# Case Study: A Minibinder for an Archaeal ASCH Domain-Containing Protein

The target is the ASCH domain-containing protein from a Thermoprotei archaeon.

Target sequence: MIAMTGSDLKIIRLGKVLCIKKKYLKLIFSGKKTTTIRRGIIKPKHRRVYLHSGGKIVGELEIKSVKYLTVKDLTERDARKDGFENKEELLDGLKKFYPDLNEDDYITILEFKLVK

Starting binder: MEDFLEELVEILLDEFEDLDYDAMYDDDGNLQADFFVEKDGRFLFIEVTSEENGFKVKVSKQFGEKFQDLFKGFFPDKSDLFKFLFNIIKKFEQ

Predicted structure:
């Protein structure tokens, strides 16, 4: 397998801003989504981050935990915490953002709590 | 164009310590890099989308509840894109 981007082979540090698609905001504010999943190895610099969505800052989150794994290691519980009903829906969602995603790709699960 | 966008990200992240970055494909299948800068409660947002013949760029800022679109344009020239991004980030950071 030839890697097509450098980002899936790099450690990326998450700064002060976490971007989440607008369509997931209701799930975050209702508590149904307490994680976000990114391709690659993401290391947060800060425990508190600004939530960016729909082109603006809409809130703040506290990073509770960071988990590193591969796509194939995702579980049904991981999917439900991310706001999906099952692993298949989670994987479909991830492939829209990362069309060349495969089972051996490293991913990061960031668990957070909304700070109101 | 995707190759240059990845290179651009690396260069800008080396130049600007406080620059945040995220990248993913948009709904049209184009690679989009989002840059974020925060200073003293002010935010600069830069959205660069790699297209077939160049780069679409959107820039906005926010301070508290106050939000302002600053720029929307297209750069066919990679050098012009870099100069634009470098200058706008540098001006924002002072």
């Amino acid at each position: 397998m030839i890697a097509m981007t450098g980002s899936d082979l790099k450690i990326i540090r998450l700064g002060k801003v976490l971007c989440i698609k607008k369509k997931y905001l209701k799930l975050i504010f209702s508590g149904k989504k307490t994680t976000t999943i990114r391709r690659g190895i993401i290391k947060p610099k800060h425990r508190r981050v600004y939530l960016h969505s729909g082109g603006k800052i809409v809130g703040e989150l506290e990073i509770k935990s960071v988990k590193y794994l591969t796509v194939k290691d995702l579980t049904e519980r991981d999917a439900r915490k991310d706001g999906f009903e099952n692993k298949e829906e989670l994987l479909d969602g991830l492939k829209k953002f990362y069309p060349d995603l495969n089972e051996d790709d490293y991913i990061t699960i960031l668990e957070f709590k909304l700070v109101k | 164009m995707e190759d240059f966008l990845e290179e651009l990200v690396e260069i800008l992240l080396d130049e600007f310590e406080d620059l945040d970055y995220d990248a993913m494909y948009d709904d049209d299948g184009n690679l989009q890099a989002d840059f974020f800068v925060e200073k003293d409660g002010r935010f600069l947002f830069i959205e660069v989308t790699s297209e077939e013949n160049g780069f679409k760029v959107k820039v906005s800022k926010q301070f508290g509840e106050k939000f302002q679109d600053l720029f929307k344009g297209f750069f066919p020239d990679k050098s012009d894109l870099f100069k634009f991004l470098f200058n706008i980030i540098k001006k924002f950071e002072q």

Structures and outcomes alike are computed: they express how good each interface is predicted to be, and no experiment stands behind them.

## Trial 1: Ala23 to Leu, Phe43 to Leu

Two binder strand residues change: Ala23 to Leu on strand 1 and Phe43 to Leu on strand 3. Of the two, the starting design and the double variant, the better predicted binder is the starting design, which remains the current lead. Ala23 has no lasting target contact, whereas Phe43 lies against the target's Tyr50 and Ile57. The variant's placement is too uncertain to show new contacts. Leucine lacks phenylalanine's aromatic ring, which may matter beside Tyr50.

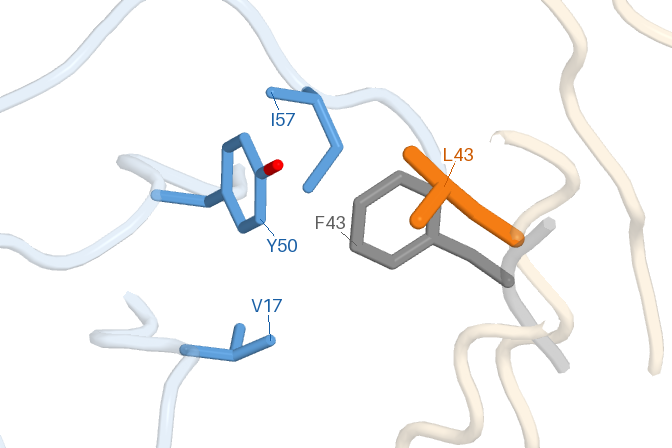
Phe43 to Leu in the binder, with the old side chain gray, the new one orange and the target's Val17, Tyr50 and Ile57 blue. The close-ups each come from a single predicted structure, whose polar contacts are dashed; only those that persist from model to model count as bonds in the text.

## Trial 2: Asp14 to Lys, Asp22 to Gln, Tyr25 to His, Ile88 to Thr

The binder changes at Asp14 to Lys (helix 1), Asp22 to Gln and Tyr25 to His (strand 1), and Ile88 to Thr (helix 2). The predicted affinity conferred by this set far exceeds that of the current lead, so all four changes carry forward. Asp22 made a salt bridge with the target's Arg38. Gln22 still hydrogen-bonds to Arg38 and adds side-chain bonds to the backbone of Val17 and Cys19, a versatility that probably suits an uncharged amide. His25 keeps Tyr25's backbone pairing with Phe97 and its packing on Phe97 and Pro99, and its side chain also bonds to Phe97's backbone. The binder shifts: Met24 gains Lys21 and Arg38, and Asp27 pairs with Lys23, while Glu10 and Asp20 lose their contacts. Positions 14 and 88 touch nothing, and no change is isolated.

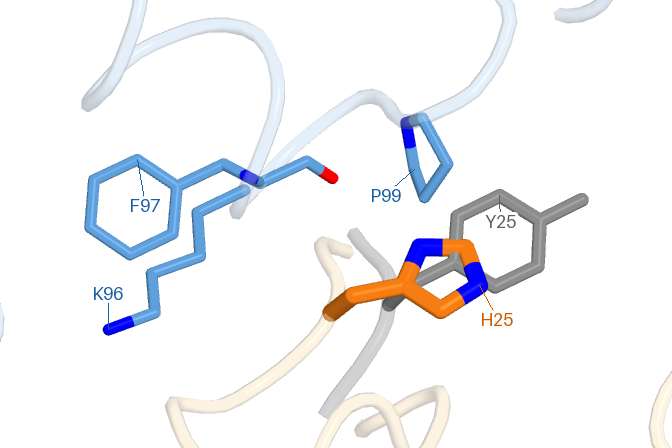
Tyr25 to His in the binder, near the target's Lys96, Phe97 and Pro99.

## Trial 3: Met24 to Pro, Lys61 to Leu

Met24 on strand 1 becomes Pro, and Lys61 on strand 4 becomes Leu. Assuming the binder acquires both, the complex is predicted to be far less stable, and the current lead stays. Met24 packs on the target's Lys21, Arg38, Phe97 and Tyr98; Pro24 holds none of them. The binder shifts, and its neighbors suffer: Gln22 loses its bonds to the backbone of Val17 and Cys19, and His25 its backbone pairing with Phe97. Asp20 and Tyr21 pick up contacts elsewhere. Proline's poor fit within strands is a likely reason, though Lys61, without contacts before or after, changed too.

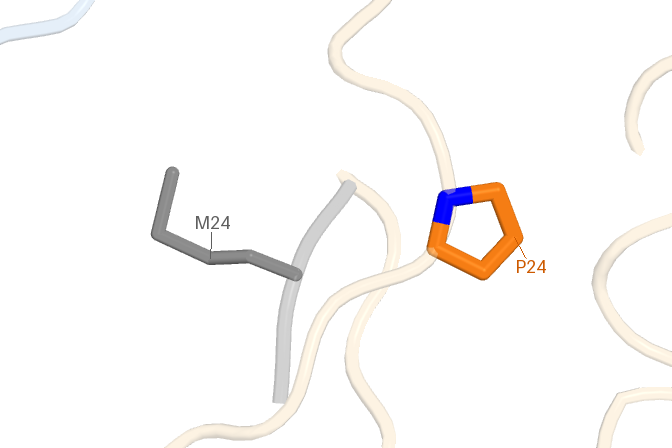
Met24 to Pro, with the old binder laid onto the new pose and no target residue close enough to be drawn.

## Trial 4: Asp26 to Trp, Gln32 to Asn, Phe43 to Tyr, Gln62 to Lys

One residue changes on each of strands 1 to 4: Asp26 to Trp, Gln32 to Asn, Phe43 to Tyr and Gln62 to Lys. What this set produces, where the target is concerned, is much weaker predicted binding; the current lead stands. Asp26 lightly meets the target's Lys21 and Lys96, and Gln32 also grazes Lys21. Phe43 packs on Val17, Tyr50 and Ile57, while Gln62 packs on Ile57 and bonds to its backbone. The model cannot settle where the variant sits. Losing Asp26's negative charge beside two lysines may contribute.

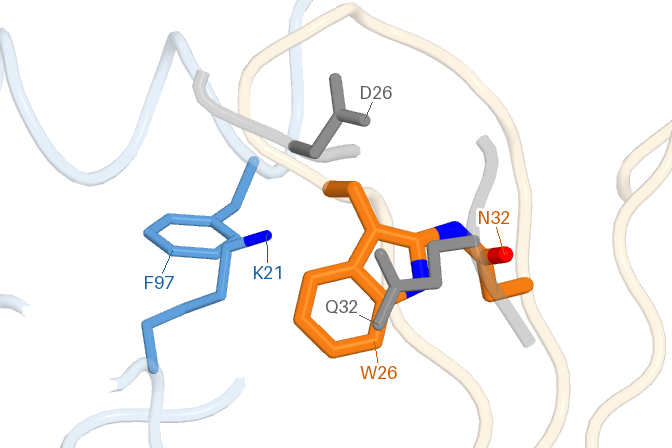
Asp26 to Trp and Gln32 to Asn in the binder, near the target's Lys21 and Phe97.

## Trial 5: Glu17 to Arg, Phe43 to Val, Gln62 to Leu, Phe67 to His

Glu17 in a loop becomes Arg, Phe43 on strand 3 Val, Gln62 on strand 4 Leu, and Phe67 on strand 5 His. Annotation for the binder: these changes are predicted to make it bind the target far worse, and none is kept. Glu17 has no steady partner. Phe43 covers the target's Val17, Tyr50 and Ile57, Gln62 bonds to the backbone of Ile57, and Phe67 packs on Lys56. The variant has no reliable pose, but leucine's side chain cannot form Gln62's hydrogen bond, a plausible part of the loss.

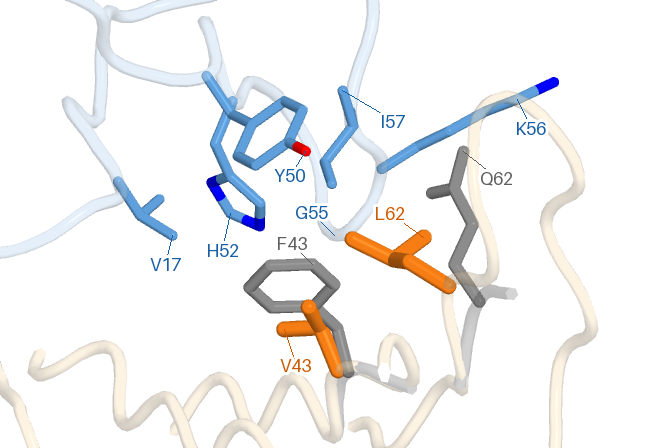
Phe43 to Val and Gln62 to Leu, with the variant laid onto the earlier design's pose, near the target's Val17, Tyr50, His52, Gly55, Lys56 and Ile57.

## Trial 6: Gln32 to Glu, Thr49 to Ile

Gln32 on strand 2 becomes Glu, and Thr49 on strand 3 becomes Ile. As a result, predicted affinity toward the target is lost, and the current lead remains. Gln32 only grazes the target's Lys21, while Glu32 forms a salt bridge with it. Thr49 has no steady contact, nor does Ile49. The binder's unchanged Glu2 now sits near the target's Asp100, where like charges may repel, but the contacts do not clearly account for the result.

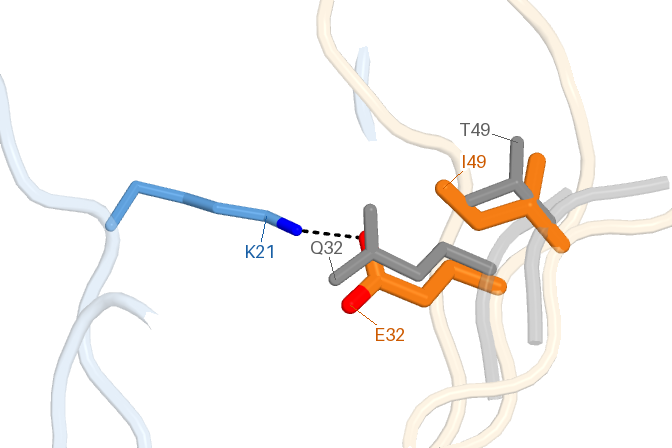
Gln32 to Glu and Thr49 to Ile in the binder, near the target's Lys21.

## Trial 7: Ile11 to Leu, Glu51 to Pro, Gln62 to Asn

Ile11 on helix 1 becomes Leu, Glu51 on strand 3 Pro, and Gln62 on strand 4 Asn. Of the two, the current lead and the triple variant, the better predicted binder is the current lead, by a wide margin. Only Gln62 has steady target contacts, bonding to the backbone of Ile57 and packing on that residue. What Asn62 does instead cannot be read, since the predicted placement is unreliable. Proline suits strands poorly, so position 51 may be partly responsible.

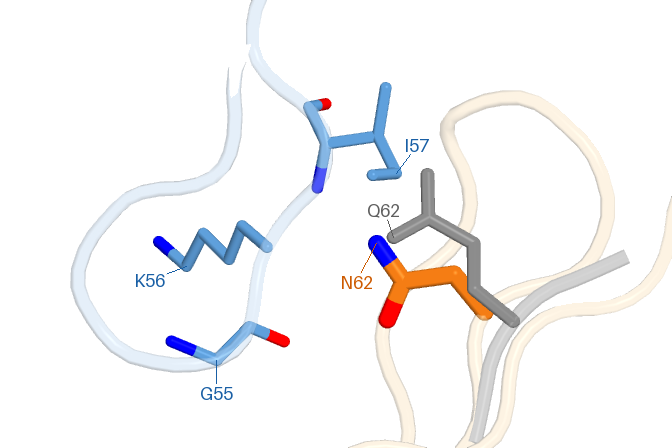
Gln62 to Asn in the binder, near the target's Gly55, Lys56 and Ile57.

## Trial 8: Gln32 to Glu, Gln62 to Asn

Gln32 on strand 2 becomes Glu, and Gln62 on strand 4 becomes Asn. The predicted affinity conferred by this pair trails far behind that of the current lead, which is retained. Gln32 lightly meets the target's Lys21, and Gln62 holds Ile57. No dependable pose emerges for the pair, and the known contacts leave the result unexplained: Glu32 should suit a lysine, and asparagine keeps glutamine's amide.

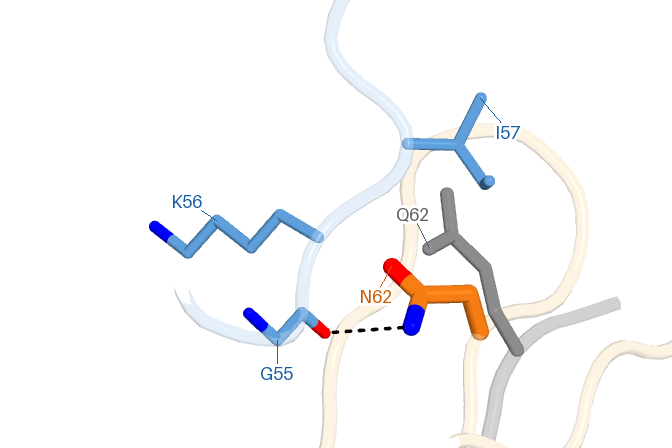
Gln62 to Asn, made alongside Gln32 to Glu, near the target's Gly55, Lys56 and Ile57.

## Trial 9: Gln62 to Asn, Lys83 to Glu

Gln62 on strand 4 becomes Asn, and Lys83 on helix 2 becomes Glu. Assuming the binder acquires both, the complex is predicted to be far less stable, so the current lead holds. Gln62 bonds to the backbone of the target's Ile57; Lys83 has no steady contact. Again the variant cannot be placed with confidence, and nothing in the contacts shows which change does the harm.

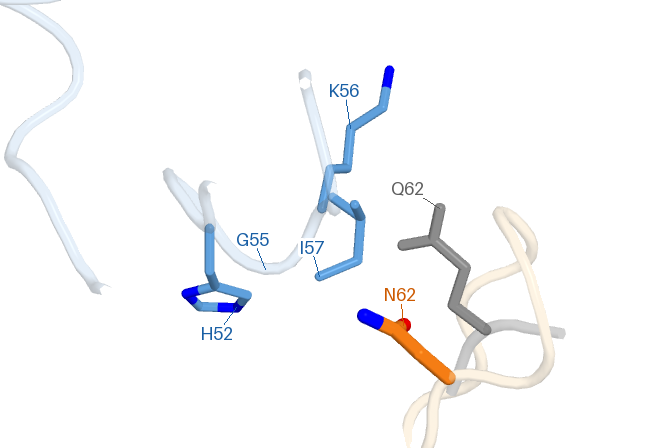
Gln62 to Asn, made alongside Lys83 to Glu, near the target's His52, Gly55, Lys56 and Ile57.

## Trial 10: Glu6 to Leu, Glu17 to Phe, Phe43 to Leu, Phe67 to Ala

Glu6 on helix 1 becomes Leu, Glu17 in a loop Phe, Phe43 on strand 3 Leu, and Phe67 on strand 5 Ala. What this set produces, where the target is concerned, is much weaker predicted binding, and the current lead is unchanged. Neither glutamate has a steady target contact. Phe43 packs on Val17, Tyr50 and Ile57, and Phe67 on Lys56. The new arrangement is unresolved, but removing two aromatic rings from the interface probably costs contact.

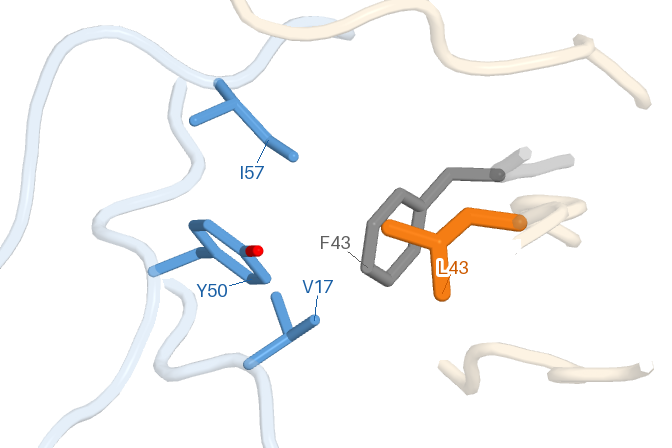
Phe43 to Leu in the binder, near the target's Val17, Tyr50 and Ile57.

## Trial 11: Met24 to Pro, Glu47 to Ile, Phe63 to Lys

Met24 on strand 1 becomes Pro, Glu47 on strand 3 Ile, and Phe63 on strand 4 Lys. Annotation for the binder: these changes are predicted to make it bind the target far worse, and all are dropped. Met24's packing on Lys21, Arg38, Phe97 and Tyr98 shrinks to a light touch on Tyr98. Glu47's faint contact with Gly54 and Gly55 disappears, and position 63 has none either way. As the binder shifts, Gln22 loses its bonds to the target's backbone and His25 its backbone pairing with Phe97. New contacts from Glu10, Asp18 and Asp20 do not compensate. Proline within a strand is again a likely contributor.

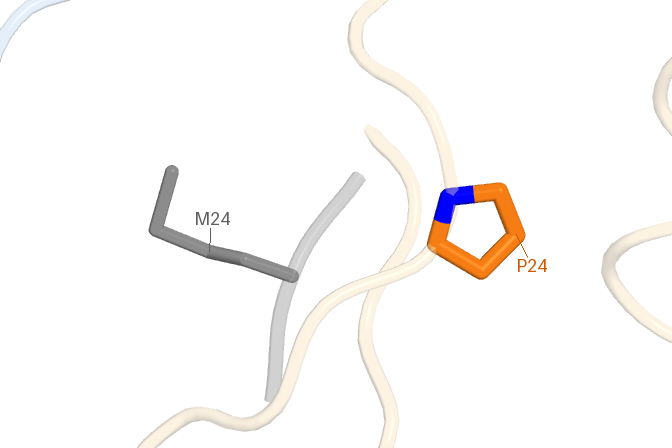
Met24 to Pro, made alongside Glu47 to Ile and Phe63 to Lys, with the old binder laid onto the new pose and no target residue close enough to be drawn.

## Trial 12: Gln22 to Glu, Gln62 to Asn, Phe67 to Tyr, Lys91 to Glu

Gln22 on strand 1 becomes Glu, Gln62 on strand 4 Asn, Phe67 on strand 5 Tyr, and Lys91 on helix 2 Glu. As a result, much predicted affinity toward the target is lost, and the current lead stays. Glu22 gains a salt bridge with Arg38 but gives up Gln22's bonds to the backbone of Val17 and Cys19. Asn62 bonds to the backbone of Gly55 and Ile57, and Tyr67 packs on Gly55 and Lys56, so both look well placed. Met24 loses Lys21, and Asp34 loses Cys19. The charge pair probably does not repay the lost backbone bonds.

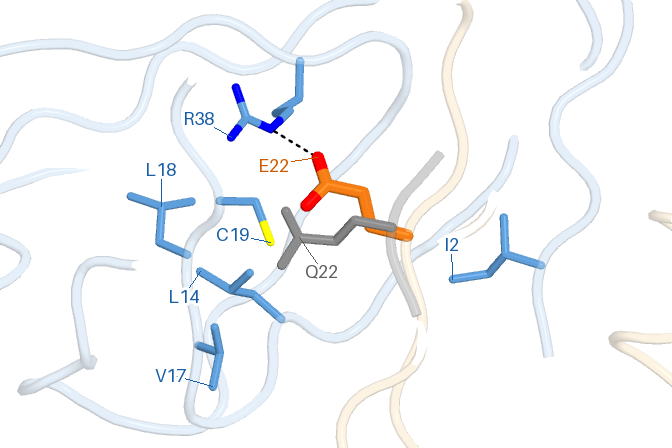
Gln22 to Glu in the binder, near the target's Ile2, Leu14, Val17, Leu18, Cys19 and Arg38.

## Trial 13: Leu19 to Lys, Tyr21 to Ser, Phe36 to Ile, Glu38 to Asp

Leu19 in a loop becomes Lys, Tyr21 on strand 1 Ser, and on strand 2 Phe36 becomes Ile and Glu38 Asp. Of the two, the current lead and this variant, the far better predicted binder is the current lead. Phe36 packs on the target's Val17, Cys19 and His52, and Glu38 forms a salt bridge with Lys16; the other two lack steady contacts. The variant's pose is not trustworthy. Isoleucine is greasy but not aromatic, which may weaken the packing at position 36.

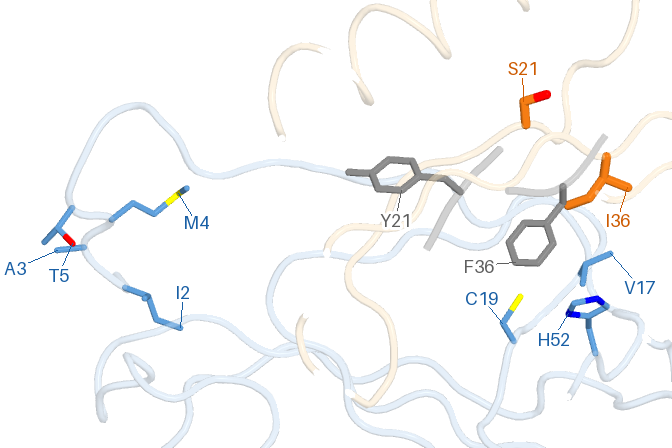
Phe36 to Ile and Tyr21 to Ser in the binder, near the target's Ile2, Ala3, Met4, Thr5, Val17, Cys19 and His52.

## Trial 14: Glu47 to Ile, Gln62 to Asn

Glu47 on strand 3 becomes Ile, and Gln62 on strand 4 becomes Asn. The predicted affinity conferred by this pair exceeds that of the current lead, and both changes carry forward. Glu47 barely met the target's Gly54 and Gly55; Ile47 packs on Gly54, where an uncharged side chain probably fits better. Asn62 keeps the bond to Ile57's backbone, adds one to Gly55's, and packs on Lys56 as well as Ile57. Asp34 and Ser60 also gain packing, on His52 and Gly55. The two changes cannot be credited separately.

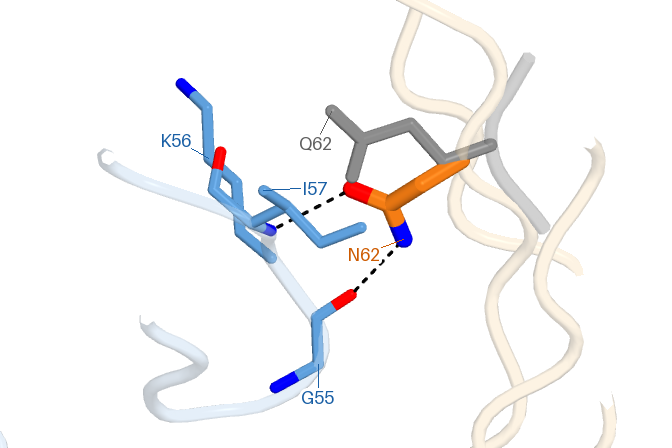
Gln62 to Asn, made alongside Glu47 to Ile, near the target's Gly55, Lys56 and Ile57.

## Trial 15: Gln32 to Glu, Val37 to Ile, Phe75 to Ile

On strand 2, Gln32 becomes Glu and Val37 Ile; on strand 5, Phe75 becomes Ile. Assuming the binder acquires all three, the complex is predicted to be more stable, and they join the current lead. Glu32 turns a light touch on the target's Lys21 into a salt bridge, a natural match of opposite charges. Positions 37 and 75 have no steady contact before or after, while Asp34 loses Cys19 and Ser60 loses Gly55. Because the same salt bridge accompanied a loss in Trial 6, it cannot be given sole credit.

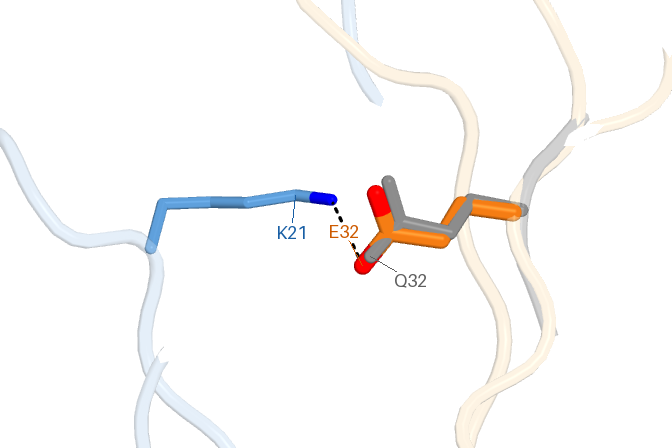
Gln32 to Glu in the binder, near the target's Lys21.

## Trial 16: Glu2 to Gln, Phe36 to Tyr, Arg42 to Glu

Glu2 on helix 1 becomes Gln, Phe36 on strand 2 Tyr, and Arg42 on strand 3 Glu. What this set produces, where the target is concerned, is essentially unaltered predicted binding, so the current lead stays. Phe36 packs on Val17 and Cys19. Tyr36 keeps Val17, loses Cys19 and bonds to the backbone of Lys16, perhaps an even trade of packing for polarity. Positions 2 and 42 have no steady contact in either design.

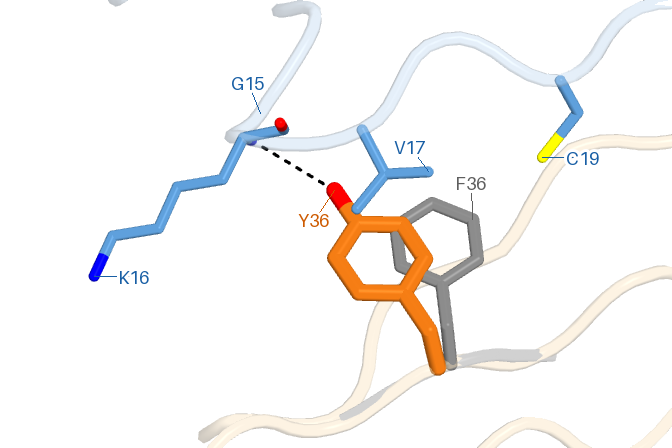
Phe36 to Tyr in the binder, near the target's Gly15, Lys16, Val17 and Cys19.

## Trial 17: Asp20 to Asn, Ala23 to Gly, Phe36 to Tyr

Asp20 becomes Asn and Ala23 Gly on strand 1, and Phe36 becomes Tyr on strand 2. Annotation for the binder: these changes are predicted to make it bind the target far worse, and none is adopted. Position 20 grazes Gly15 either way, and Tyr36 bonds to the backbone of Lys16 and Val17. Ala23, however, packs on the target's Ile2, while Gly23 only brushes Ile12. The binder shifts: Met24 loses Lys21 and Phe97, and His25 trades its backbone pairing with Phe97 for contacts with Lys21. Glycine's missing side chain may be part of the cause, though the changes are not separated.

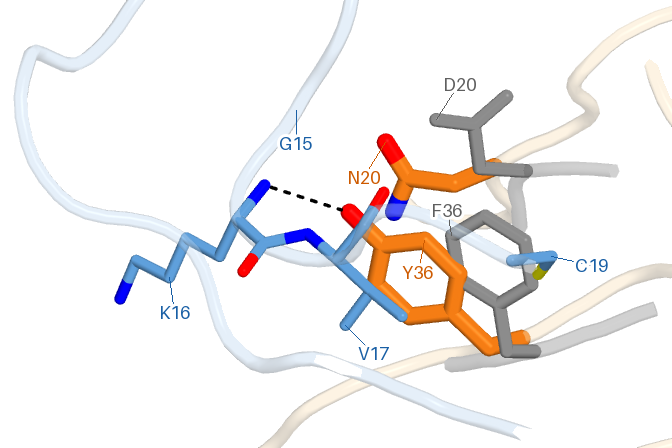
Phe36 to Tyr and Asp20 to Asn in the binder, near the target's Gly15, Lys16, Val17 and Cys19.

## The Final Design

The best design overall is the one reached in Trial 15, predicted to bind far better than the starting design.

Final binder: MEDFLEELVEILLKEFEDLDYQAMHDDDGNLEADFFIEKDGRFLFIIVTSEENGFKVKVSKNFGEKFQDLFKGFIPDKSDLFKFLFNTIKKFEQ

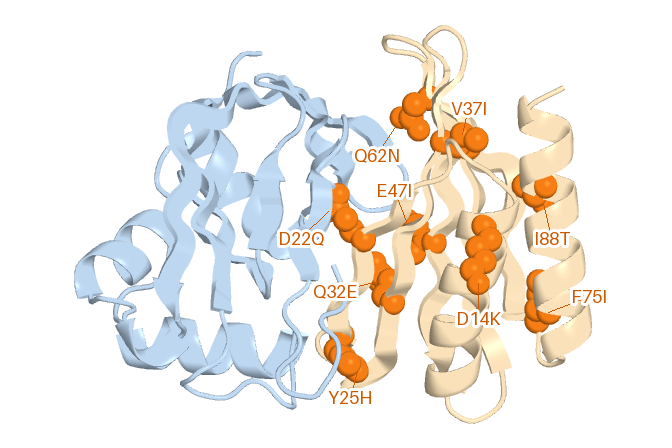
The whole final complex, with the target pale blue, the binder pale orange and the side chains that differ from the start shown as orange spheres.

## What This Target Wants from a Binder

The predictions favor a first strand that stays flush with the target. Position 22 wants a neutral amide that reaches the backbone of Val17 and Cys19 as well as Arg38; the one glutamate tried there came with a large loss. Position 24 wants a long, flexible, greasy side chain such as methionine, over Lys21, Arg38 and Phe97. Proline there fared far worse both times, always with other changes. Histidine at 25 serves Phe97 and Pro99.

The target's greasy patch of Val17, Tyr50, His52 and Ile57 favors aromatic residues at 36, 43 and 45. At 36, tyrosine is roughly as good as phenylalanine in one combination, while isoleucine appeared in a much weaker one. At 43, leucine, valine and tyrosine all came with losses, so phenylalanine is the safest choice, though never tested alone. Phenylalanine at 67, over Lys56, is likewise best left alone.

Around the edge, the target's lysines call for acids: Glu38 for Lys16, Asp27 for Lys23 and, less certainly, Glu32 for Lys21. Near Gly54 and Gly55, isoleucine at 47 and asparagine at 62 work as a pair, yet asparagine also appeared in several much weaker designs, so its value seems to depend on its companions. Best avoided are proline in the strands that meet the target, and trading bonds to the target's backbone for a lone charge pair.